# Side-chain changes in a nanobody against a bacterial DUF1844 domain-containing protein

Target, a bacterial DUF1844 domain-containing protein (possibly a single domain of it): MNNNELFVTLISSLTSQAWIQLGKIKNPINDTIEKNLEAASISIDMLTMIQDKTKNNLEEYESKLLDQSLSDLKMNFVFEKNKKDVVKEEEKPEEKKKDSKKKESKKK

Starting nanobody (VHH): QLQLVESGGGLVQAGGSMRLSCAASRNVINDLVGWHRQAPGKQRELVAKIWFALTGYADSVKGRFTISRDNTKNTVYLQMNSLKVEDTAVYYCAARDVLTGRDYWGQGTQVTVSS

The predicted pose of the binder on its target:
């Protein structure tokens, strides 16, 4: 397997892993949705690090593929993180009353 | 495209061991690769699967069969120990591109377990 094939394999594996961790693709071993935003963040950071370390050293199609994969992953990460943050927001700070709570149950 | 070629099948006595090989035309780390089997008159069933470092097995083969992958040879193996007559089947290697859902199948290899 040549280095270009190895590179595409590495990018594709981290990309697939990130999509599963975002909950957008089922884990193919147990056919479940296994959302883990902390793990997704790490996978996206690894792809970003690879992009930075390979700057100006990729074929144009490789660079485009990596750039588009990262753009799509980062957009969906923010979307999924914002869903989690909304669910965790349960009350506003209040000057006089501290116990006013509105708890949203987590769904999806 | 992806081509898969199975080998290593044949005749073996019950209680024996055998290793099947599935040679792929490219690396298959990103693919869900599985061994399936079909006994005469039965439906094809999944036996074992591998994806990155994760594996899964049918209950009927847990503890007896081990799936593995050699990425330097683009080859997936099925190590079959403590073979039973019920393991007699044509064994197929299959791969699924997880991102697209596209499936690829080998031609199959016969495993016959004699008592």
């Amino acid at each position: 397997m040549n280095n270009n094939e190895l590179f595409v394999t590495l990018i594709s594996s981290l990309t697939s892993q990130a999509w599963i961790q975002l909950g957008k693709i089922k884990n193919p071993i147990n056919d479940t949705i296994e959302k883990n935003l902390e793990a997704a963040s790490i996978s996206i950071d690894m792809l970003t690090m690879i992009q930075d370390k390979t700057k100006n050293n990729l074929e144009e199609y490789e660079s485009k593929l990596l750039d588009q994969s990262l753009s799509d992953l980062k957009m969906n990460f923010v979307f999924e993180k914002n869903k989690k943050d909304v669910v965790k927001e349960e009350e506003k700070p209040e000057e006089k009353k501290k116990d006013s709570k509105k708890k949203e149950s987590k769904k999806k | 495209q992806l081509q898969l070629v199975e080998s290593g099948g044949g005749l073996v006595q019950a209680g024996g061991s055998m290793r099947l090989s599935c040679a792929a035309s490219r690396n298959v780390i990103n693919d869900l690769v599985g061994w399936h089997r079909q006994a005469p008159g039965k439906q094809r069933e999944l036996v074992a699967k591998i994806w990155f470092a994760l594996t899964g097995y049918a209950d009927s083969v847990k503890g007896r069969f081990t799936i593995s992958r050699d990425n330097t040879k683009n080859t997936v193996y099925l190590q079959m120990n403590s073979l039973k007559v019920e393991d007699t089947a044509v064994y197929y290697c299959a791969a699924r591109d997880v991102l697209t859902g596209r499936d690829y199948w080998g031609q199959g290899t016969q495993v016959t377990v004699s008592s």

The modelled site had a helical part, comprising target E5, T9, S12, S13, T15, S16, W19 and I20, and a loop part, comprising target M1, I25, N27, P28, I29 and D31. All structures and differences in binding described here were computed from predicted interfaces, and none was measured.

Residues are numbered sequentially along each chain rather than by an antibody scheme. All changes were in the binder, and target residues are marked as such. The starting design could not be placed on the target with confidence, so the contacts of its residues were unknown.

## Variant 1: I29A and L32A

Two branched hydrophobic residues in CDR1, I29 and L32, were shortened to alanine. The variant came out about level with the start in the prediction and was not kept. Its placement remained uncertain. Neither large side chain seemed essential, although opposing effects could have cancelled.

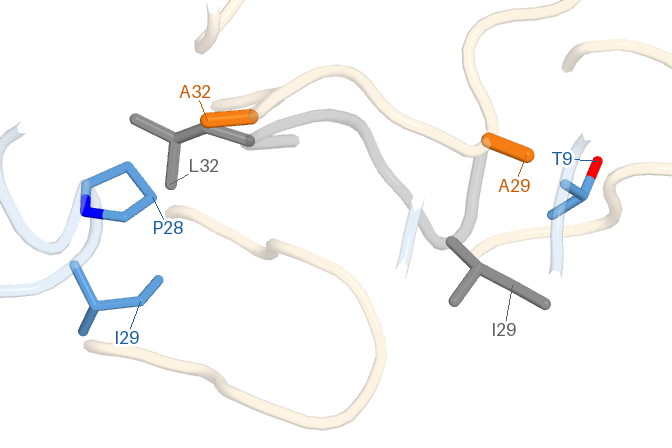
I29A and L32A near target T9, P28 and I29, with old side chains in gray, new ones in orange and target residues in blue. These views use one predicted model apiece and draw its polar contacts as dashes; a bond that most other predictions lack is treated as absent in the text.

## Variant 2: N30H and W51L

Histidine replaced N30 in CDR1, and leucine replaced the large aromatic W51 in CDR2. In the prediction, this pair fell behind the start. No reliable binding mode emerged, and the cost of a ring at position 30 could not be separated from that of losing the indole.

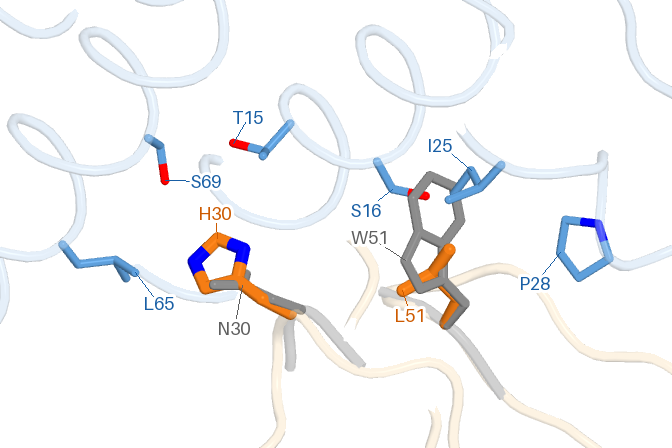
N30H and W51L with target T15, S16, I25 and P28, the old binder overlaid on the new pose.

## Variant 3: V98A

V98 in CDR3 was trimmed to alanine, which left the design behind the start in the prediction. With the complex still unresolved, no contact explained the result. Valine may have supplied useful hydrophobic surface or helped shape the loop through its branching.

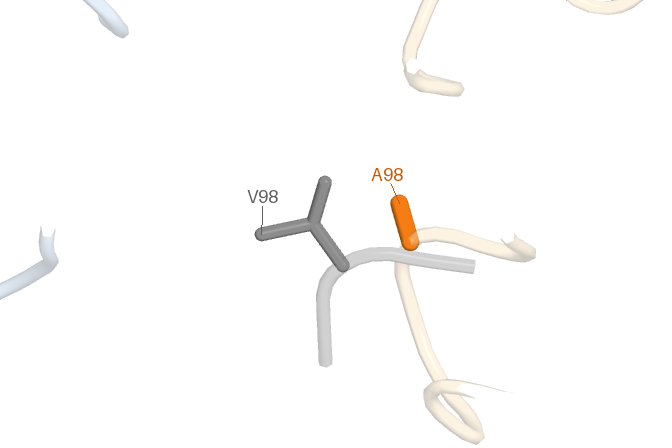
V98A, with the old binder laid onto the new pose and no target residue near enough to draw.

## Variant 4: T55S and L99T

T55 in CDR2 lost a methyl group to become serine, while L99 in CDR3 became the shorter, more polar threonine. The prediction put this variant behind the start and gave it no dependable orientation. Both changes removed nonpolar surface, and either could have been responsible.

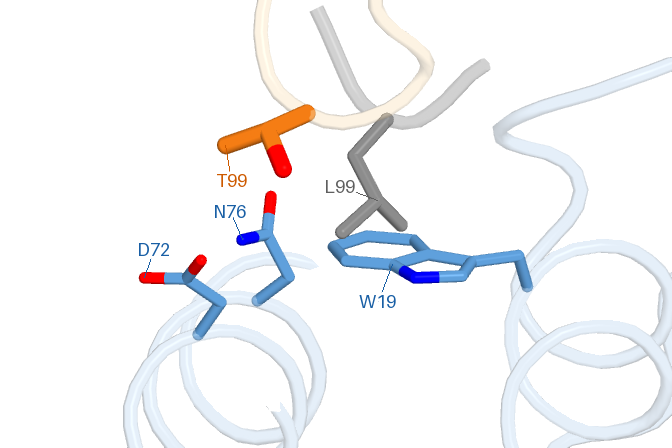
L99T beside target W19, D72 and N76, with the old binder superposed on the new pose.

## Variant 5: V98F

An aromatic ring was introduced in CDR3 by exchanging V98 for phenylalanine. This design came out behind the start in the prediction, with no trustworthy contacts. Since alanine had also lost ground, the position appeared to prefer a side chain of about valine's size and shape.

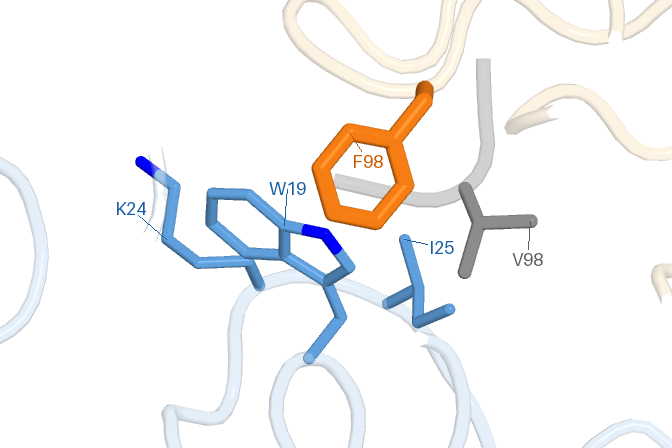
V98F near target W19, K24 and I25, the old binder aligned to the new pose.

## Variant 6: I29F

Phenylalanine took the place of I29 in CDR1, keeping the position hydrophobic while enlarging it. The start stayed ahead in the prediction. The variant's placement was unclear, but comparison with variant 1 suggested that added bulk was less well tolerated here than truncation.

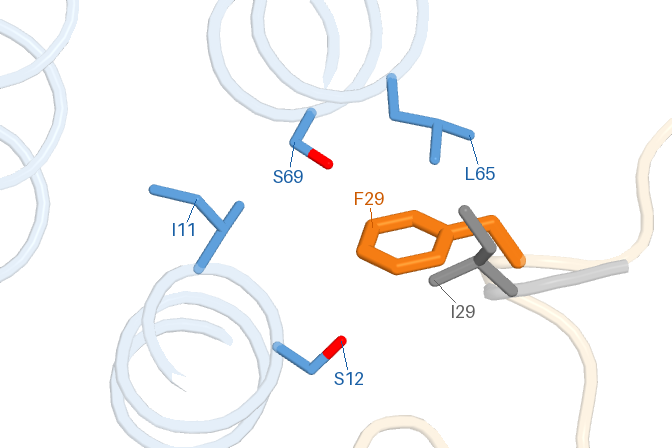
I29F with target I11, S12, L65 and S69, the old binder overlaid on the new pose.

## Variant 7: G56N

G56 in CDR2, which had no side chain, became asparagine. The prediction showed little difference from the start, and the change was not carried forward. N56 did form a modelled hydrogen bond to the backbone of target I29. Any benefit may have been offset by desolvating the amide or losing glycine's conformational freedom.

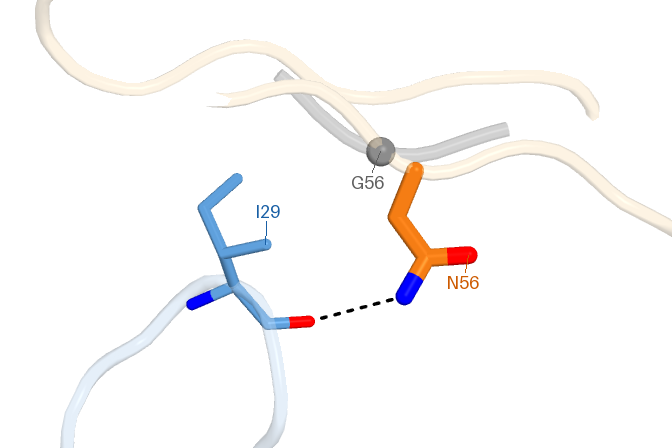
G56N next to target I29.

## Variant 8: N30L

The amide of N30 in CDR1 was exchanged for leucine, which is similar in size but nonpolar. The resulting design came out behind the start in the prediction. It had no well-defined interface, so a need for hydrogen bonding at this position was only a chemical inference.

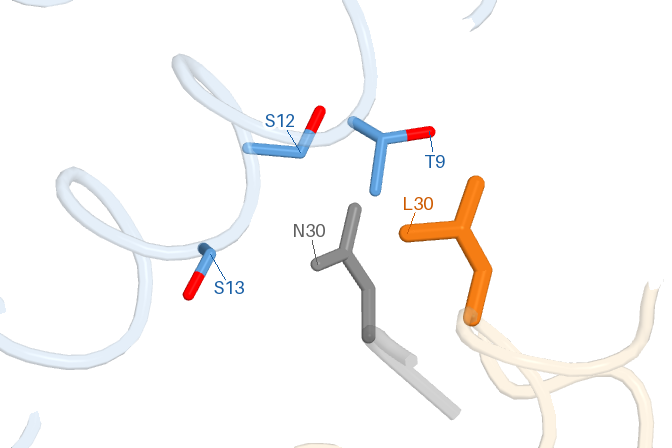
N30L alongside target T9, S12 and S13.

## Variant 9: N27G and F52L

Binder N27 in CDR1 was reduced to glycine, and F52 in CDR2 became leucine. Together they put the design behind the start in the prediction. Contacts could not be assigned, leaving a lost amide, a looser CDR1 and the altered shape at position 52 all as possible causes.

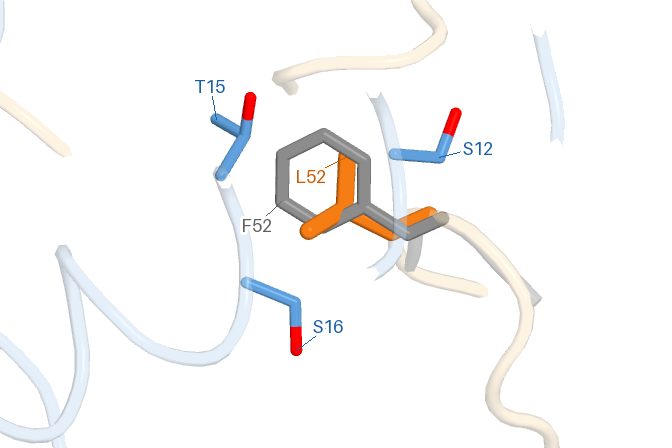
F52L near target S12, T15 and S16, with the old binder laid onto the new pose.

## Variant 10: N30D and I50W

Aspartate brought a negative charge to position 30 in CDR1, and tryptophan replaced the much smaller I50 in CDR2. This combination finished behind the start in the prediction and settled on no clear binding mode. Either the charge or the bulk may have been poorly accommodated.

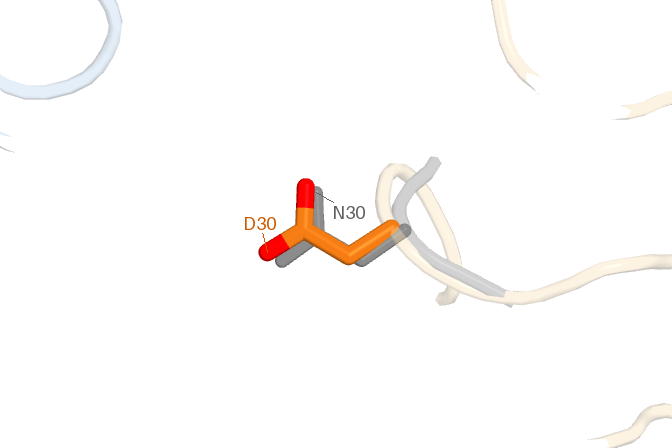
N30D, with the old binder superposed on the new pose and no target residue within drawing distance.

## Variant 11: W51I and G56V

Two CDR2 residues, W51 and G56, received the beta-branched side chains of isoleucine and valine, respectively. The variant was predicted to lie behind the start, and its orientation stayed doubtful. Removing a broad aromatic face or restricting the backbone at the glycine could each have contributed.

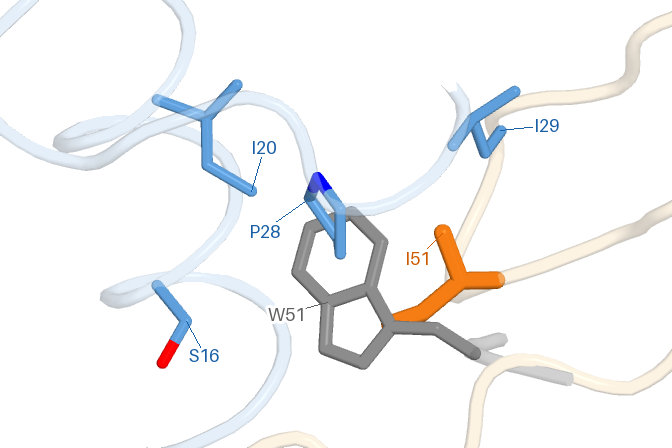
W51I among target S16, I20, P28 and I29.

## Variant 12: L32V and I50V

L32 in CDR1 and I50 in CDR2 were each shortened by one carbon to valine. In the prediction, the design came out behind the start. No reliable contacts accounted for this. Because alanine at position 32 had been tolerated in variant 1, I50V was a plausible cause, though it was never tested alone.

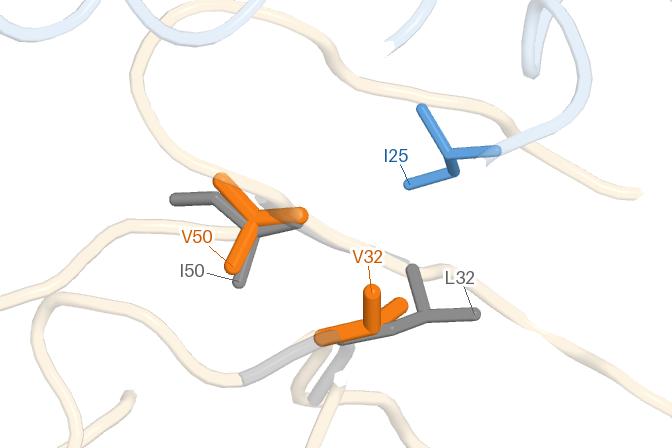
L32V and I50V with target I25, the old binder aligned to the new pose.

## Variant 13: K49Y

The flexible, positively charged K49 in CDR2 was replaced by tyrosine. The prediction placed this design behind the start, again without a convincing interface. A rigid, neutral ring may have been unable to reproduce the reach and hydrogen bonding of lysine's amino group.

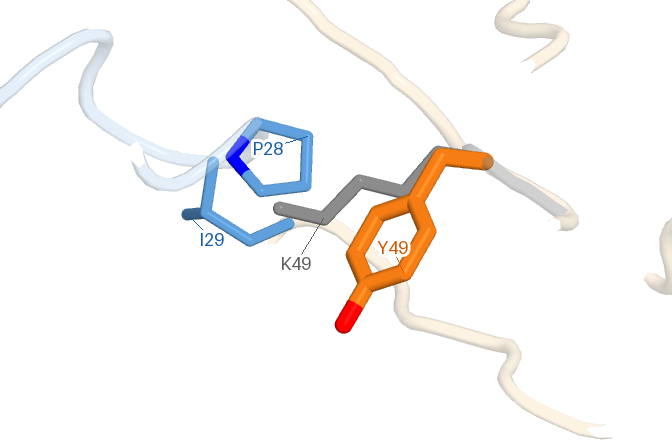
K49Y beside target P28 and I29, with the old binder overlaid on the new pose.

## Variant 14: L54Q

The nonpolar L54 in CDR2 was replaced by glutamine. This variant came out ahead of the start in the prediction and became the best design so far.

Q54 hydrogen-bonded to target N27 and lay against target I29. Glutamine probably suited this mixed stretch of loop because its methylene groups could cover a hydrophobic neighbour while its amide engaged a polar one, which leucine's side chain cannot do.

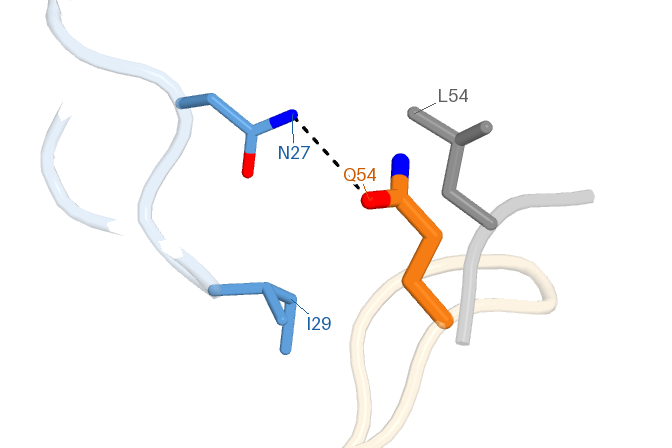
L54Q with target N27 and I29.

## Variant 15: V98F

In the design carrying Q54, V98 of CDR3 rested against target I25. Changing it to phenylalanine left the variant far behind the best design so far in the prediction. The nanobody could no longer be positioned reliably. As in variant 5, the ring may have been too large for the space available or may have distorted CDR3.

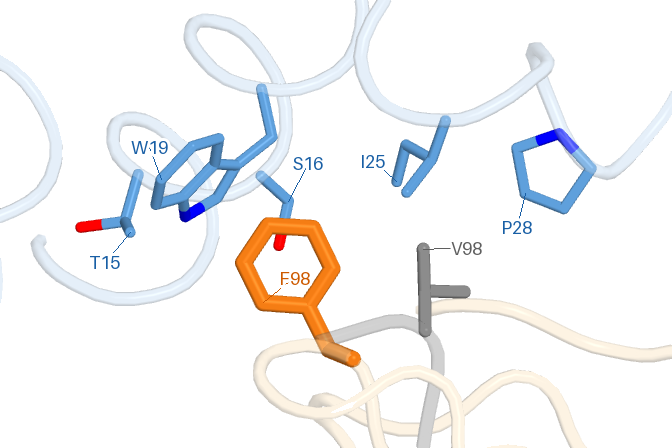
V98F near target T15, S16, W19, I25 and P28.

## Variant 16: I29F

Binder I29, which touched target T9 in the Q54 design, was changed to phenylalanine. The variant came out behind in the prediction, so isoleucine was retained. F29 still met target T9, and the contacts therefore did not explain the loss. The ring gained no new partner and may have fitted less well within CDR1.

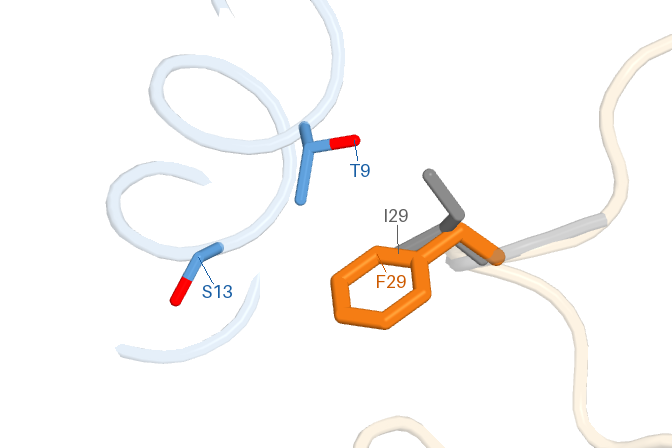
I29F beside target T9 and S13, with the old binder laid onto the new pose.

## Variant 17: F52K

F52 in CDR2, whose ring lay against target S13, was changed to lysine. The prediction put this variant far ahead of the best design so far, and K52 was carried forward with Q54.

K52 formed hydrogen bonds to target S13 and S16, including one to the S13 backbone, while binder I29 lost its contact with target T9. This serine-rich face of the helix presents oxygen atoms that a phenyl ring can cover but cannot satisfy. A long side chain ending in a hydrogen-bond donor was probably the better match.

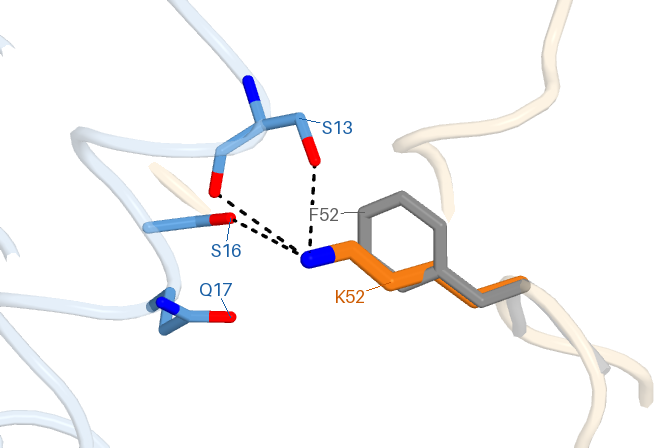
F52K with target S13, S16 and Q17.

## Variant 18: L32A and L99M

L32 in CDR1, which contacted target P28, became alanine. L99 in CDR3, which sat against target S12, T15 and S16, became methionine. The pair came out ahead in the prediction, and both changes joined K52 and Q54 in the best design so far.

A32 kept the contact with target P28. M99 still touched target T15 and S16 but exchanged S12 for W19. Elsewhere, binder I29 regained target T9, and K52 lost its bond to the backbone of target S13. Methionine's flexible, sulfur-containing chain often packs well on aromatic rings, and alanine was apparently large enough beside the proline. Neither change was tested alone, so the gain could not be assigned to one.

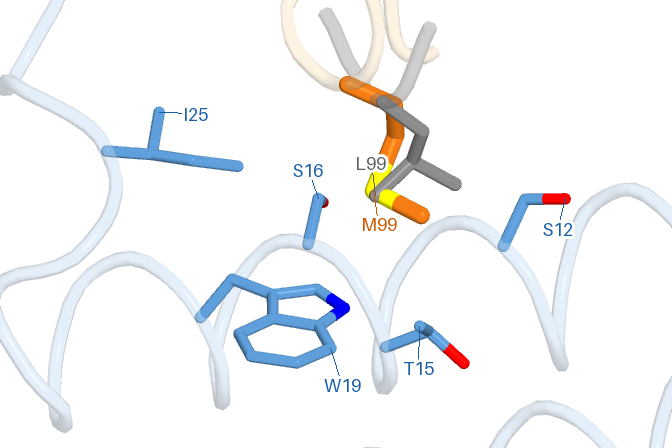
L99M among target S12, T15, S16, W19 and I25.

## Variant 19: V98M and M99W

In CDR3, V98, which only grazed target I25 and P28, became methionine, and M99, which contacted target T15, S16 and W19, became tryptophan. This design fell behind the best design so far in the prediction and was not kept.

M98 leaned on target P28. W99 retained target T15 but met L65 and S69 in place of S16 and W19. The rigid indole may have been too large for methionine's niche, although V98M could also have contributed, as the other replacements of that valine had all fared poorly.

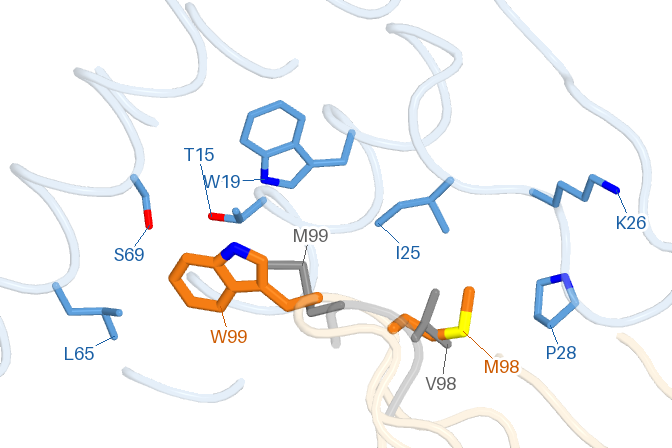
V98M and M99W with target T15, W19, I25, P28, L65 and S69.

## The design carrying L32A, F52K, L54Q and L99M

Variant 18 was the best overall, with the sequence: QLQLVESGGGLVQAGGSMRLSCAASRNVINDAVGWHRQAPGKQRELVAKIWKAQTGYADSVKGRFTISRDNTKNTVYLQMNSLKVEDTAVYYCAARDVMTGRDYWGQGTQVTVSS

It came out far ahead of the start in the prediction, and its interface was modelled with confidence.

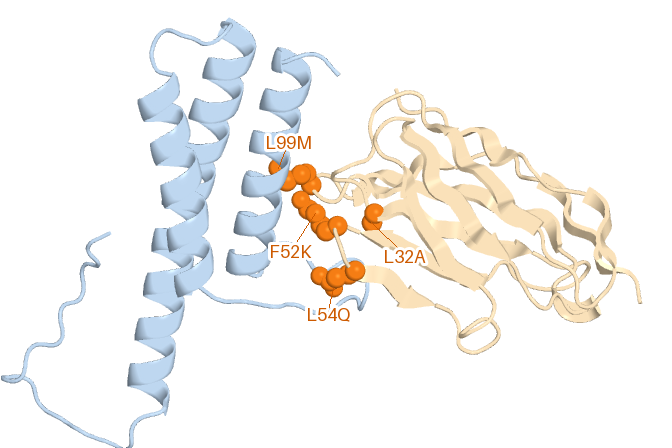
The whole final complex, with the target in pale blue, the binder in pale orange and the side chains that differ from the start as orange spheres.

## What the predictions favored for this target

Along the polar face of the target helix, the predictions favored hydrogen-bonding side chains. The clearest case was lysine in place of phenylalanine at binder position 52, bonded to target S13. In the final model, binder N27 also bonded to target E5 and T9 and touched target M1, while binder N30 bonded to the backbone of target T9 and lay against target S12 and S13.

The target loop called for side chains combining nonpolar length with a polar tip. Binder Q54 bonded to target N27, binder K49 bonded to the backbone of target P28 and I29, and both rested on target I29. Binder W51 supplied a broad aromatic surface spanning target I20, P28 and I29.

Elsewhere, small or medium nonpolar residues were preferred: methionine at binder position 99 against target T15, S16 and W19, alanine at 32 against target P28, isoleucine at 29 against target T9, and valine at 98.

The changes most clearly disfavored were phenylalanine at binder position 29 or 98, alanine at 98, leucine at 30 and tyrosine at 49. Variants that replaced binder N27, I50 or W51, or put threonine or tryptophan at 99, also came out behind in the prediction, but each carried a second change, so the case for avoiding them was less certain.